# Mutating a minibinder against an IS402-like domain protein

The target was an insertion element IS402-like domain-containing protein from Actinomycetes.

Target sequence: MEVLARRLVPDEMWEVARALMPGRRPRRQGGGRAAADARTVMTAVVYVITSGCAWQNLPPAFGVTVPTAHRWFTRWTEANLWQNLCESTAHDPALAEWTRAIRDAAACRVYD

Starting binder: DFYEYYKKLEEAEERAKSKQEMIEEYQEIALSMIIDLTSEIAKAESPERKRRLKKMRRNVRAMIEKLIEKLAEMQ

The two are predicted to dock like this:
Amino acid sequence: MEVLARRLVPDEMWEVARALMPGRRPRRQGGGRAAADARTVMTAVVYVITSGCAWQNLPPAFGVTVPTAHRWFTRWTEANLWQNLCESTAHDPALAEWTRAIRDAAACRVYD
Amino acid sequence: DFYEYYKKLEEAEERAKSKQEMIEEYQEIALSMIIDLTSEIAKAESPERKRRLKKMRRNVRAMIEKLIEKLAEMQ
Repeated sequence: MEVLARRLVPDEMWEVARALMPGRRPRRQGGGRAAADARTVMTAVVYVITSGCAWQNLPPAFGVTVPTAHRWFTRWTEANLWQNLCESTAHDPALAEWTRAIRDAAACRVYD
Repeated sequence: DFYEYYKKLEEAEERAKSKQEMIEEYQEIALSMIIDLTSEIAKAESPERKRRLKKMRRNVRAMIEKLIEKLAEMQ
């Protein structure tokens, strides 16, 4: 799982994405580590949209519920996160290629 | 080219030192293939090519999902 997760959301991509996320996560919200952190959720979302699988088929091994993954996908898409991620990774050609693929995949899944 | 990914899977099996290492290498190769397929689907102009690429991606996705299950069983 860790190897796949790092391929889906590389460390450099995560650092950029974290800075772009809408609002700060409230620290008082979490009851514990069982609540999905933002990187874990992004990993599950990126898998679903780039693999083309149905949201209902999100593998449980990602540790994220389907409603949580879909809700954050919607929220990030409405905040234009995918385009901003492309623009902020343009300096690294390999990373930019992947973030463009993610953006295009997200566009295909809107209102899905 | 996508045929090259199938050669890489065979080579990973031959050089892997453990079953876990083989499965992890398979996942990396299959994910790279998913990345390329997703890019090609976005560029495809023919509905027939798009459908064929989506079918291939579905098959690779099924392989990745099996590998995820196998690693979870090994934990």

All structures here were computed, and every binding outcome is a prediction drawn from those modelled complexes rather than a measurement.

1. The binder with E24L was predicted to be comparable to the starting design, which remained the incumbent. E24, in the binder's second helix, had made no steady contact with the target, and leucine only grazed the target's M1. A greasy side chain helps mainly when it is buried, and this one probably lay too near the edge of the interface.

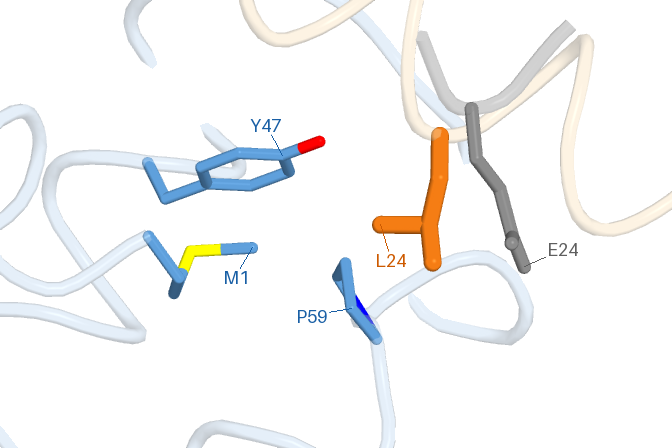
E24L near target M1, Y47 and P59, with the old binder overlaid on the new pose and, as in all close-ups, the old side chain gray, the new one orange and target residues blue. In every panel, a dashed line is a polar contact in that particular model; the description keeps to bonds found in a majority of the models.

2. In the I35R mutant, predicted recognition of the target was essentially unchanged, and the incumbent stayed. I35, in helix 2, had rested against the target's W98. Arginine kept that contact and added a hydrogen bond to the backbone of target R7, while binder A42 met target D104. Arginine's long stem can lie along an aromatic ring while its tip donates hydrogen bonds, but here that brought no net gain.

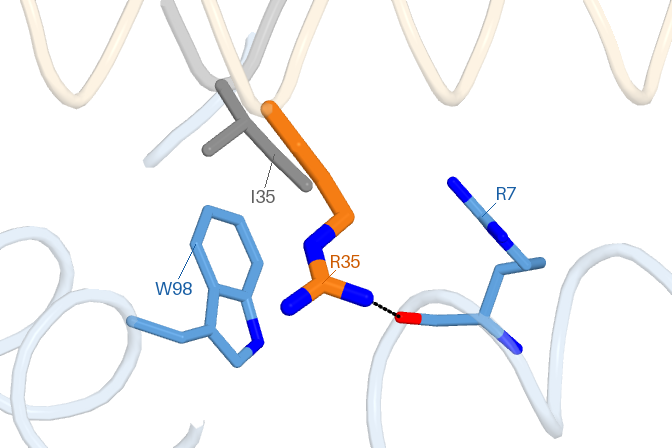
I35R with target R7 and W98.

3. With A72E, the modelled complex held about as well as before, and the mutation was not kept. Neither alanine nor glutamate at this position in helix 3 made lasting contact with the target, so the new charge presumably had little to act on.

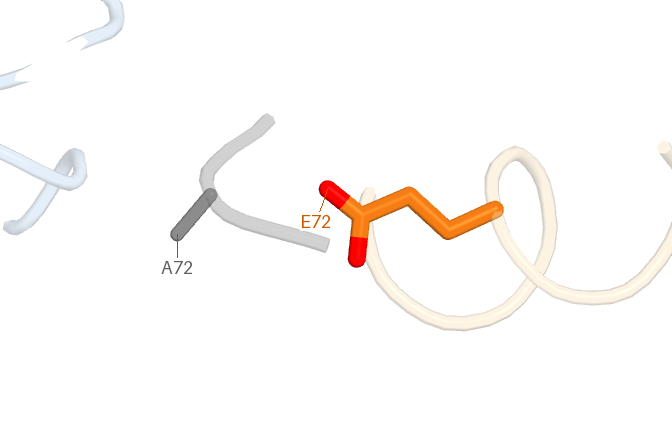
A72E, with the old binder overlaid on the new pose and no target residue close enough to draw.

4. The binder with L31A was predicted to be far weaker than the incumbent and was dropped. L31, in helix 2, had nestled against the target's L4, whereas the mutant could not be placed on the target with confidence. Alanine lacks most of leucine's nonpolar surface, and the loss suggested that this hydrophobic contact anchored the binder.

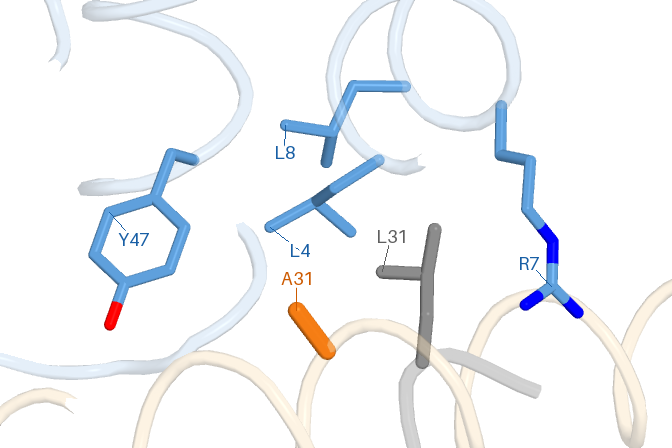
L31A with target L4, R7, L8 and Y47.

5. In the S32E mutant, recognition was predicted to be intact but no better, so serine stayed. S32, in helix 2, had formed a hydrogen bond with the target's R7, and glutamate replaced it with a salt bridge. Both side chains suit an arginine partner. The added attraction may have been offset by the cost of stripping water from the charged groups.

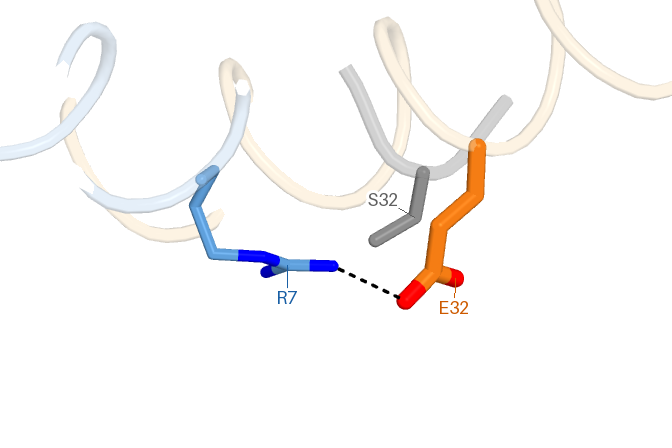
S32E with target R7.

6. Owing to L71F, the modelled complex weakened, and the incumbent stood. L71, late in helix 3, had no persistent contact with the target, and the mutant had no reliable binding pose. The contacts did not explain the loss, though a rigid ring may have fitted poorly where leucine had been.

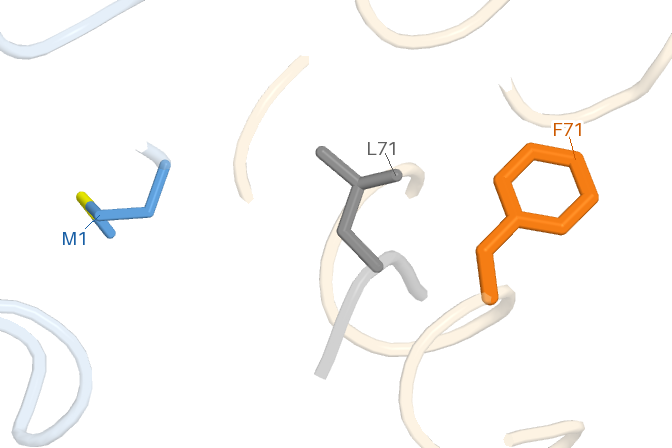
L71F near target M1, with the mutant overlaid on the earlier design's pose.

7. The binder with L31R was predicted to bind far more weakly than the incumbent and was set aside. It gave up leucine's contact with target L4, and its position on the target became uncertain. Since both a smaller and a longer residue had now fared badly, the site seemed to need nonpolar bulk of the right shape. Arginine would also have brought a positive charge near the target's R7.

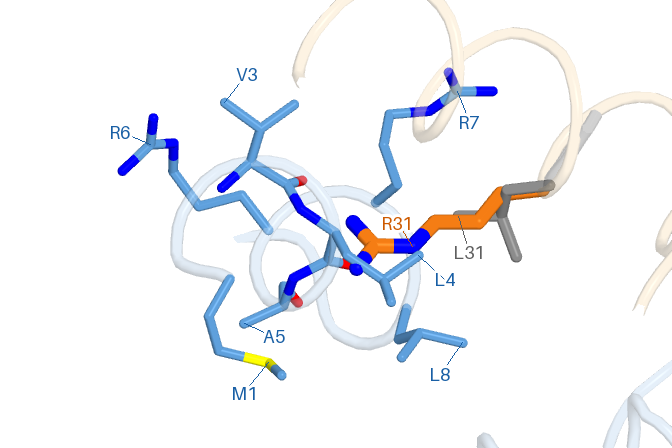
L31R near target residues including L4, R7 and L8, with the mutant overlaid on the earlier design's pose.

8. In the S32W mutant, predicted recognition was poorer, and the mutation was discarded. Serine's hydrogen bond to target R7 gave way to a complex that could not be modelled confidently. Serine and glutamate each offer arginine an oxygen to bond with. Tryptophan offers none, and its bulk may also have crowded the site.

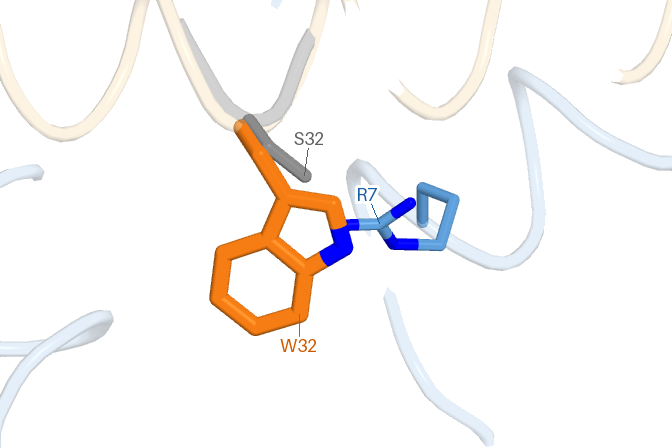
S32W near target R7, with the mutant overlaid on the earlier design's pose.

9. Owing to Q27L, the modelled complex strengthened, and this mutant became the incumbent. At position 27, a helical turn before L31, glutamine and leucine alike only brushed the target's L4. The new contact appeared elsewhere, between binder I64 in helix 3 and target Y47. Leucine plausibly suited the nonpolar surroundings better and let the helices settle against the target, although its own contacts did not account for the gain.

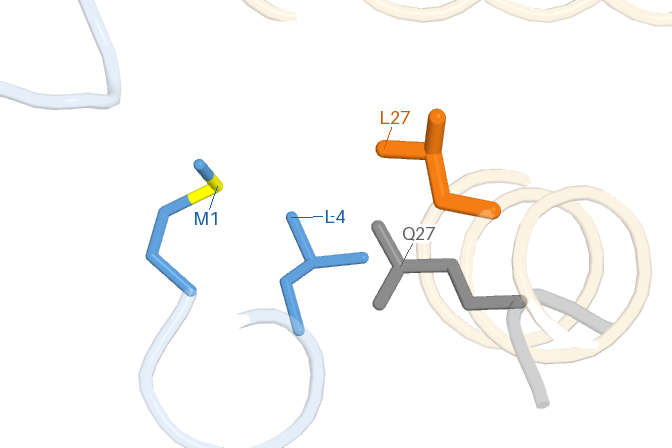
Q27L with target M1 and L4.

10. The binder with I35F was predicted to be on a par with the Q27L incumbent and was not adopted. In that incumbent, I35 lay against both R7 and W98 of the target. Phenylalanine kept only W98, while binder E24 picked up a contact with target V3. Pairing one aromatic ring with another apparently offered no advantage over isoleucine.

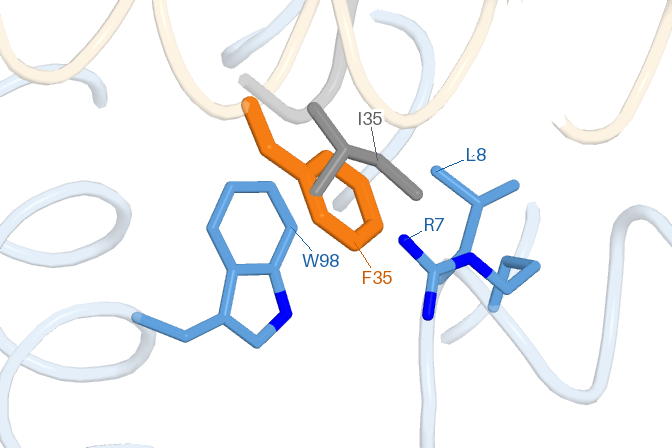
I35F with target R7, L8 and W98.

11. In the L31P mutant, recognition was predicted to be poorer, so leucine stayed. The incumbent's L31 touched target L4 and Y47, whereas proline touched L4 and R7 and lost Y47. Proline is short and strains a helix because it cannot donate a backbone hydrogen bond. Its nonpolar ring did preserve some packing, which may be why the setback was not larger.

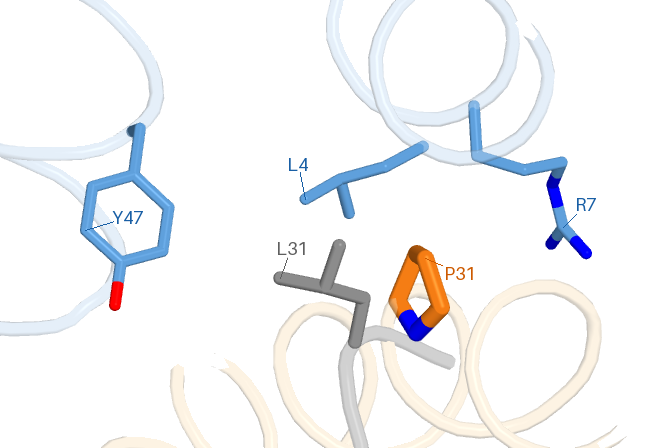
L31P with target L4, R7 and Y47.

12. Owing to L31Q, the modelled complex weakened sharply, and the mutant was rejected. In place of leucine's contacts with target L4 and Y47, there was no dependable pose at all. Glutamine is close to leucine in size but ends in a polar amide, so filling the space was evidently not enough. Together, the mutations at 31 pointed to a need for both size and hydrophobic character.

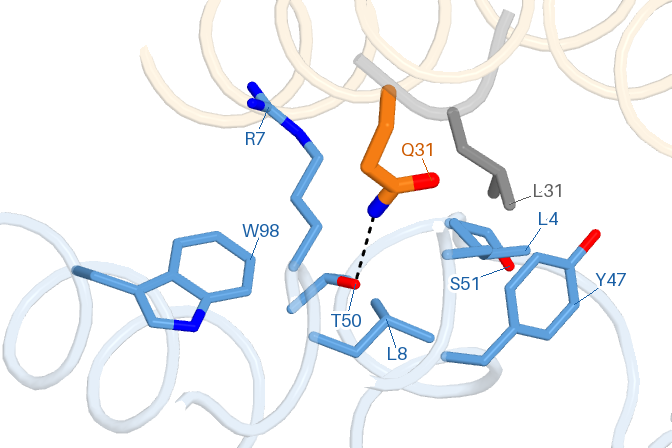
L31Q with target residues including L4, L8, Y47 and W98.

13. The binder with T38A was predicted to be far stronger than the incumbent and replaced it, now carrying Q27L+T38A. T38, in helix 2, had touched target T50 and W98 and formed a hydrogen bond to the T50 backbone. Alanine lost the bond but kept both packing contacts, and binder A42 reached target D104. The smaller side chain may have allowed a closer approach, and alanine also favors a helix more than threonine does. A hydrogen bond in a model is thus not always worth preserving.

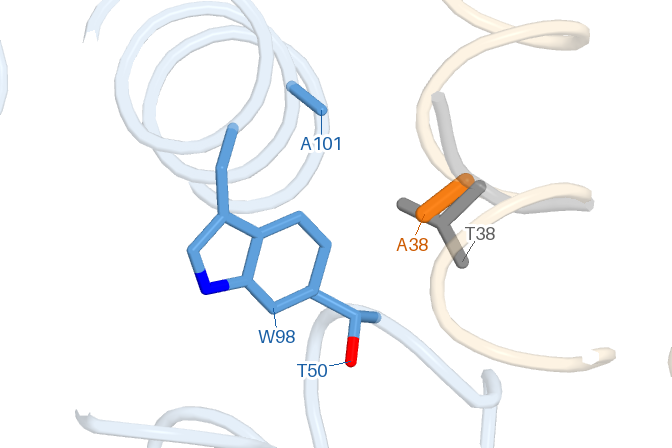
T38A with target T50, W98 and A101.

14. In the R57Q mutant, predicted recognition was about the same, and the incumbent kept its arginine. R57, in helix 3, had been leaning on the target's S51. Glutamine did likewise and added a hydrogen bond to the backbone of target T50. The positive charge therefore appeared dispensable when another fairly long, polar side chain took its place.

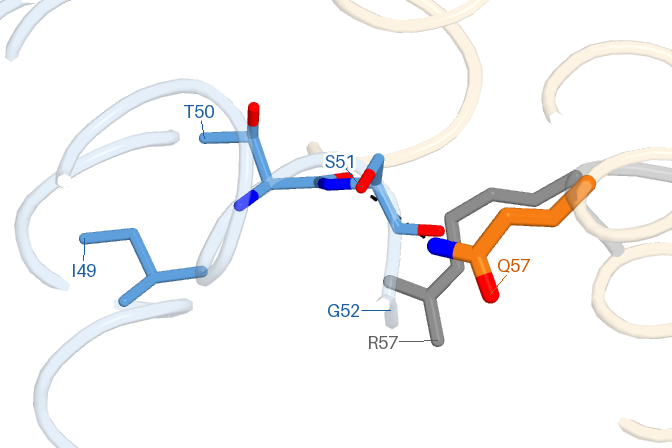
R57Q with target I49, T50, S51 and G52.

15. Owing to R57A, the modelled complex weakened greatly, and the mutation was not carried forward. Alanine lost the contact with target S51, and the damage spread to helix 2, where binder A38 parted from target T50 and binder A42 from target D104. Given that glutamine had been tolerated, position 57 probably needed enough length to reach the target and brace the neighboring contacts.

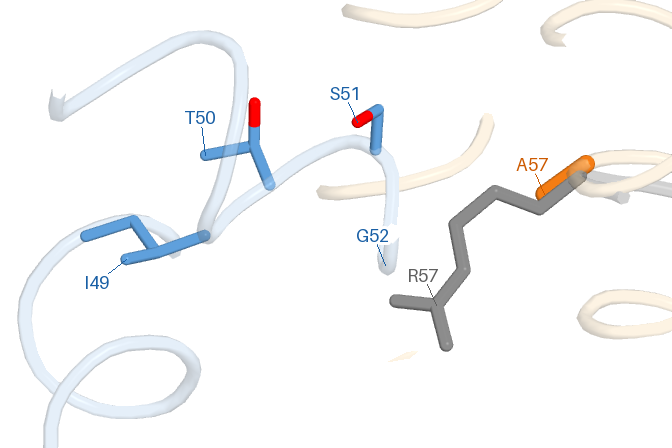
R57A with target I49, T50, S51 and G52.

16. The binder with R61V was predicted to be comparable to the incumbent, which was retained. R61, in helix 3, had formed hydrogen bonds to the backbone of target S51 and G52 and lain against those residues and C53. Valine kept only the packing with S51, but binder R57 gained a hydrogen bond to the S51 backbone. That compensation may explain why losing such a well-connected side chain cost so little.

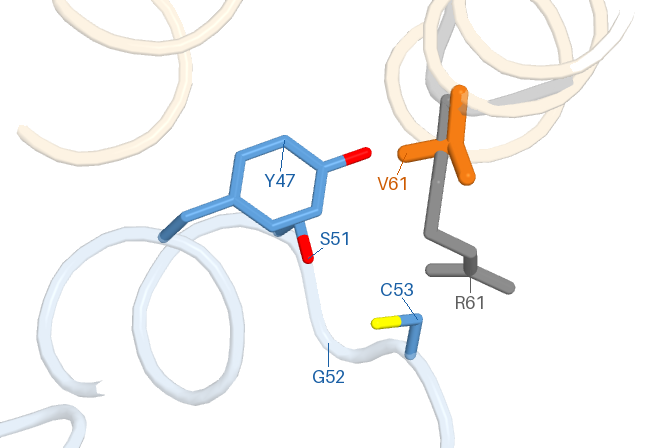
R61V with target Y47, S51, G52 and C53.

17. In the I35R mutant, this time made on Q27L+T38A, predicted recognition was far better, and it became the incumbent. Isoleucine had rested against target R7 and W98. Arginine stayed on W98 and formed a hydrogen bond to the R7 backbone, while binder S39 gained one to target E97. Arginine had made the same contacts in mutant 2 without benefit, so its value depended on the background. Perhaps the intervening mutations had seated helix 2 more favorably, though neither was tested alone with I35R.

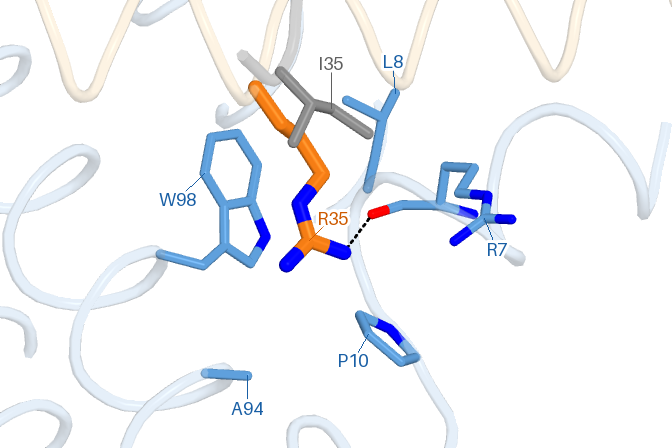
I35R with target R7, L8, P10, A94 and W98.

18. Owing to S32K, the modelled complex weakened severely, and the Q27L+T38A+I35R incumbent stood. Serine's hydrogen bond to target R7 disappeared, and lysine found no steady partner. Like tryptophan, lysine has no side-chain oxygen to accept that bond, and its positive charge would be expected to repel the arginine that glutamate had paired with.

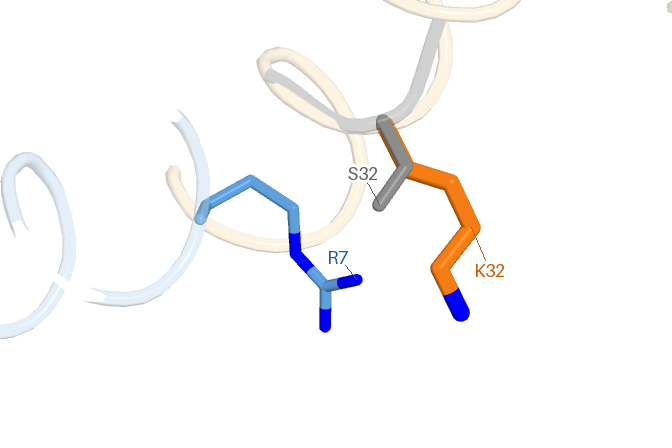
S32K with target R7.

The best design overall was Q27L+T38A+I35R, which had a confidently modelled interface and was predicted to bind far better than the starting binder.

Final binder: DFYEYYKKLEEAEERAKSKQEMIEEYLEIALSMIRDLASEIAKAESPERKRRLKKMRRNVRAMIEKLIEKLAEMQ

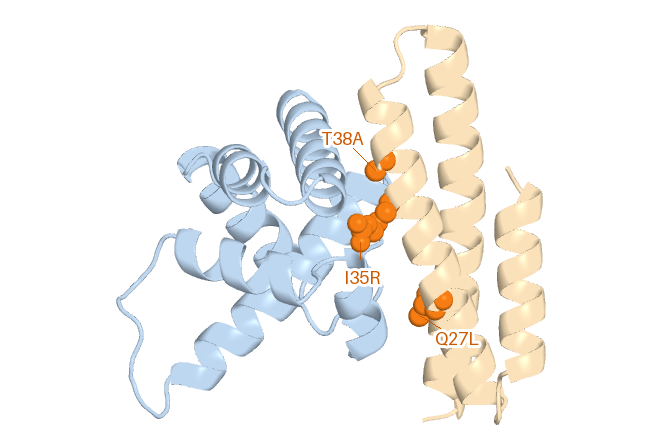
The whole final complex, with the target pale blue, the binder pale orange and the side chains that differ from the start shown as orange spheres.

For this target, the predictions favored a hydrophobic anchor flanked by well-matched polar contacts. The anchor was binder L31, which lay against target L4, R7 and L8 in the final model, with leucine also preferred to glutamine at nearby position 27. Binder position 32 called for a hydrogen-bond acceptor, serine or glutamate, facing target R7, which also formed a salt bridge with binder E28. Further along helix 2, the models favored a small alanine at 38 against target T50 and, with L27 and A38 in place, an arginine at 35 spanning target W98 and the R7 backbone. On helix 3, position 57 needed the reach of arginine or glutamine to meet target S51, while position 61 accepted valine as well as arginine.

The predictions argued against shortening L31 or making it polar, against lysine or tryptophan at 32, against alanine at 57 and, for less clear reasons, against phenylalanine at 71.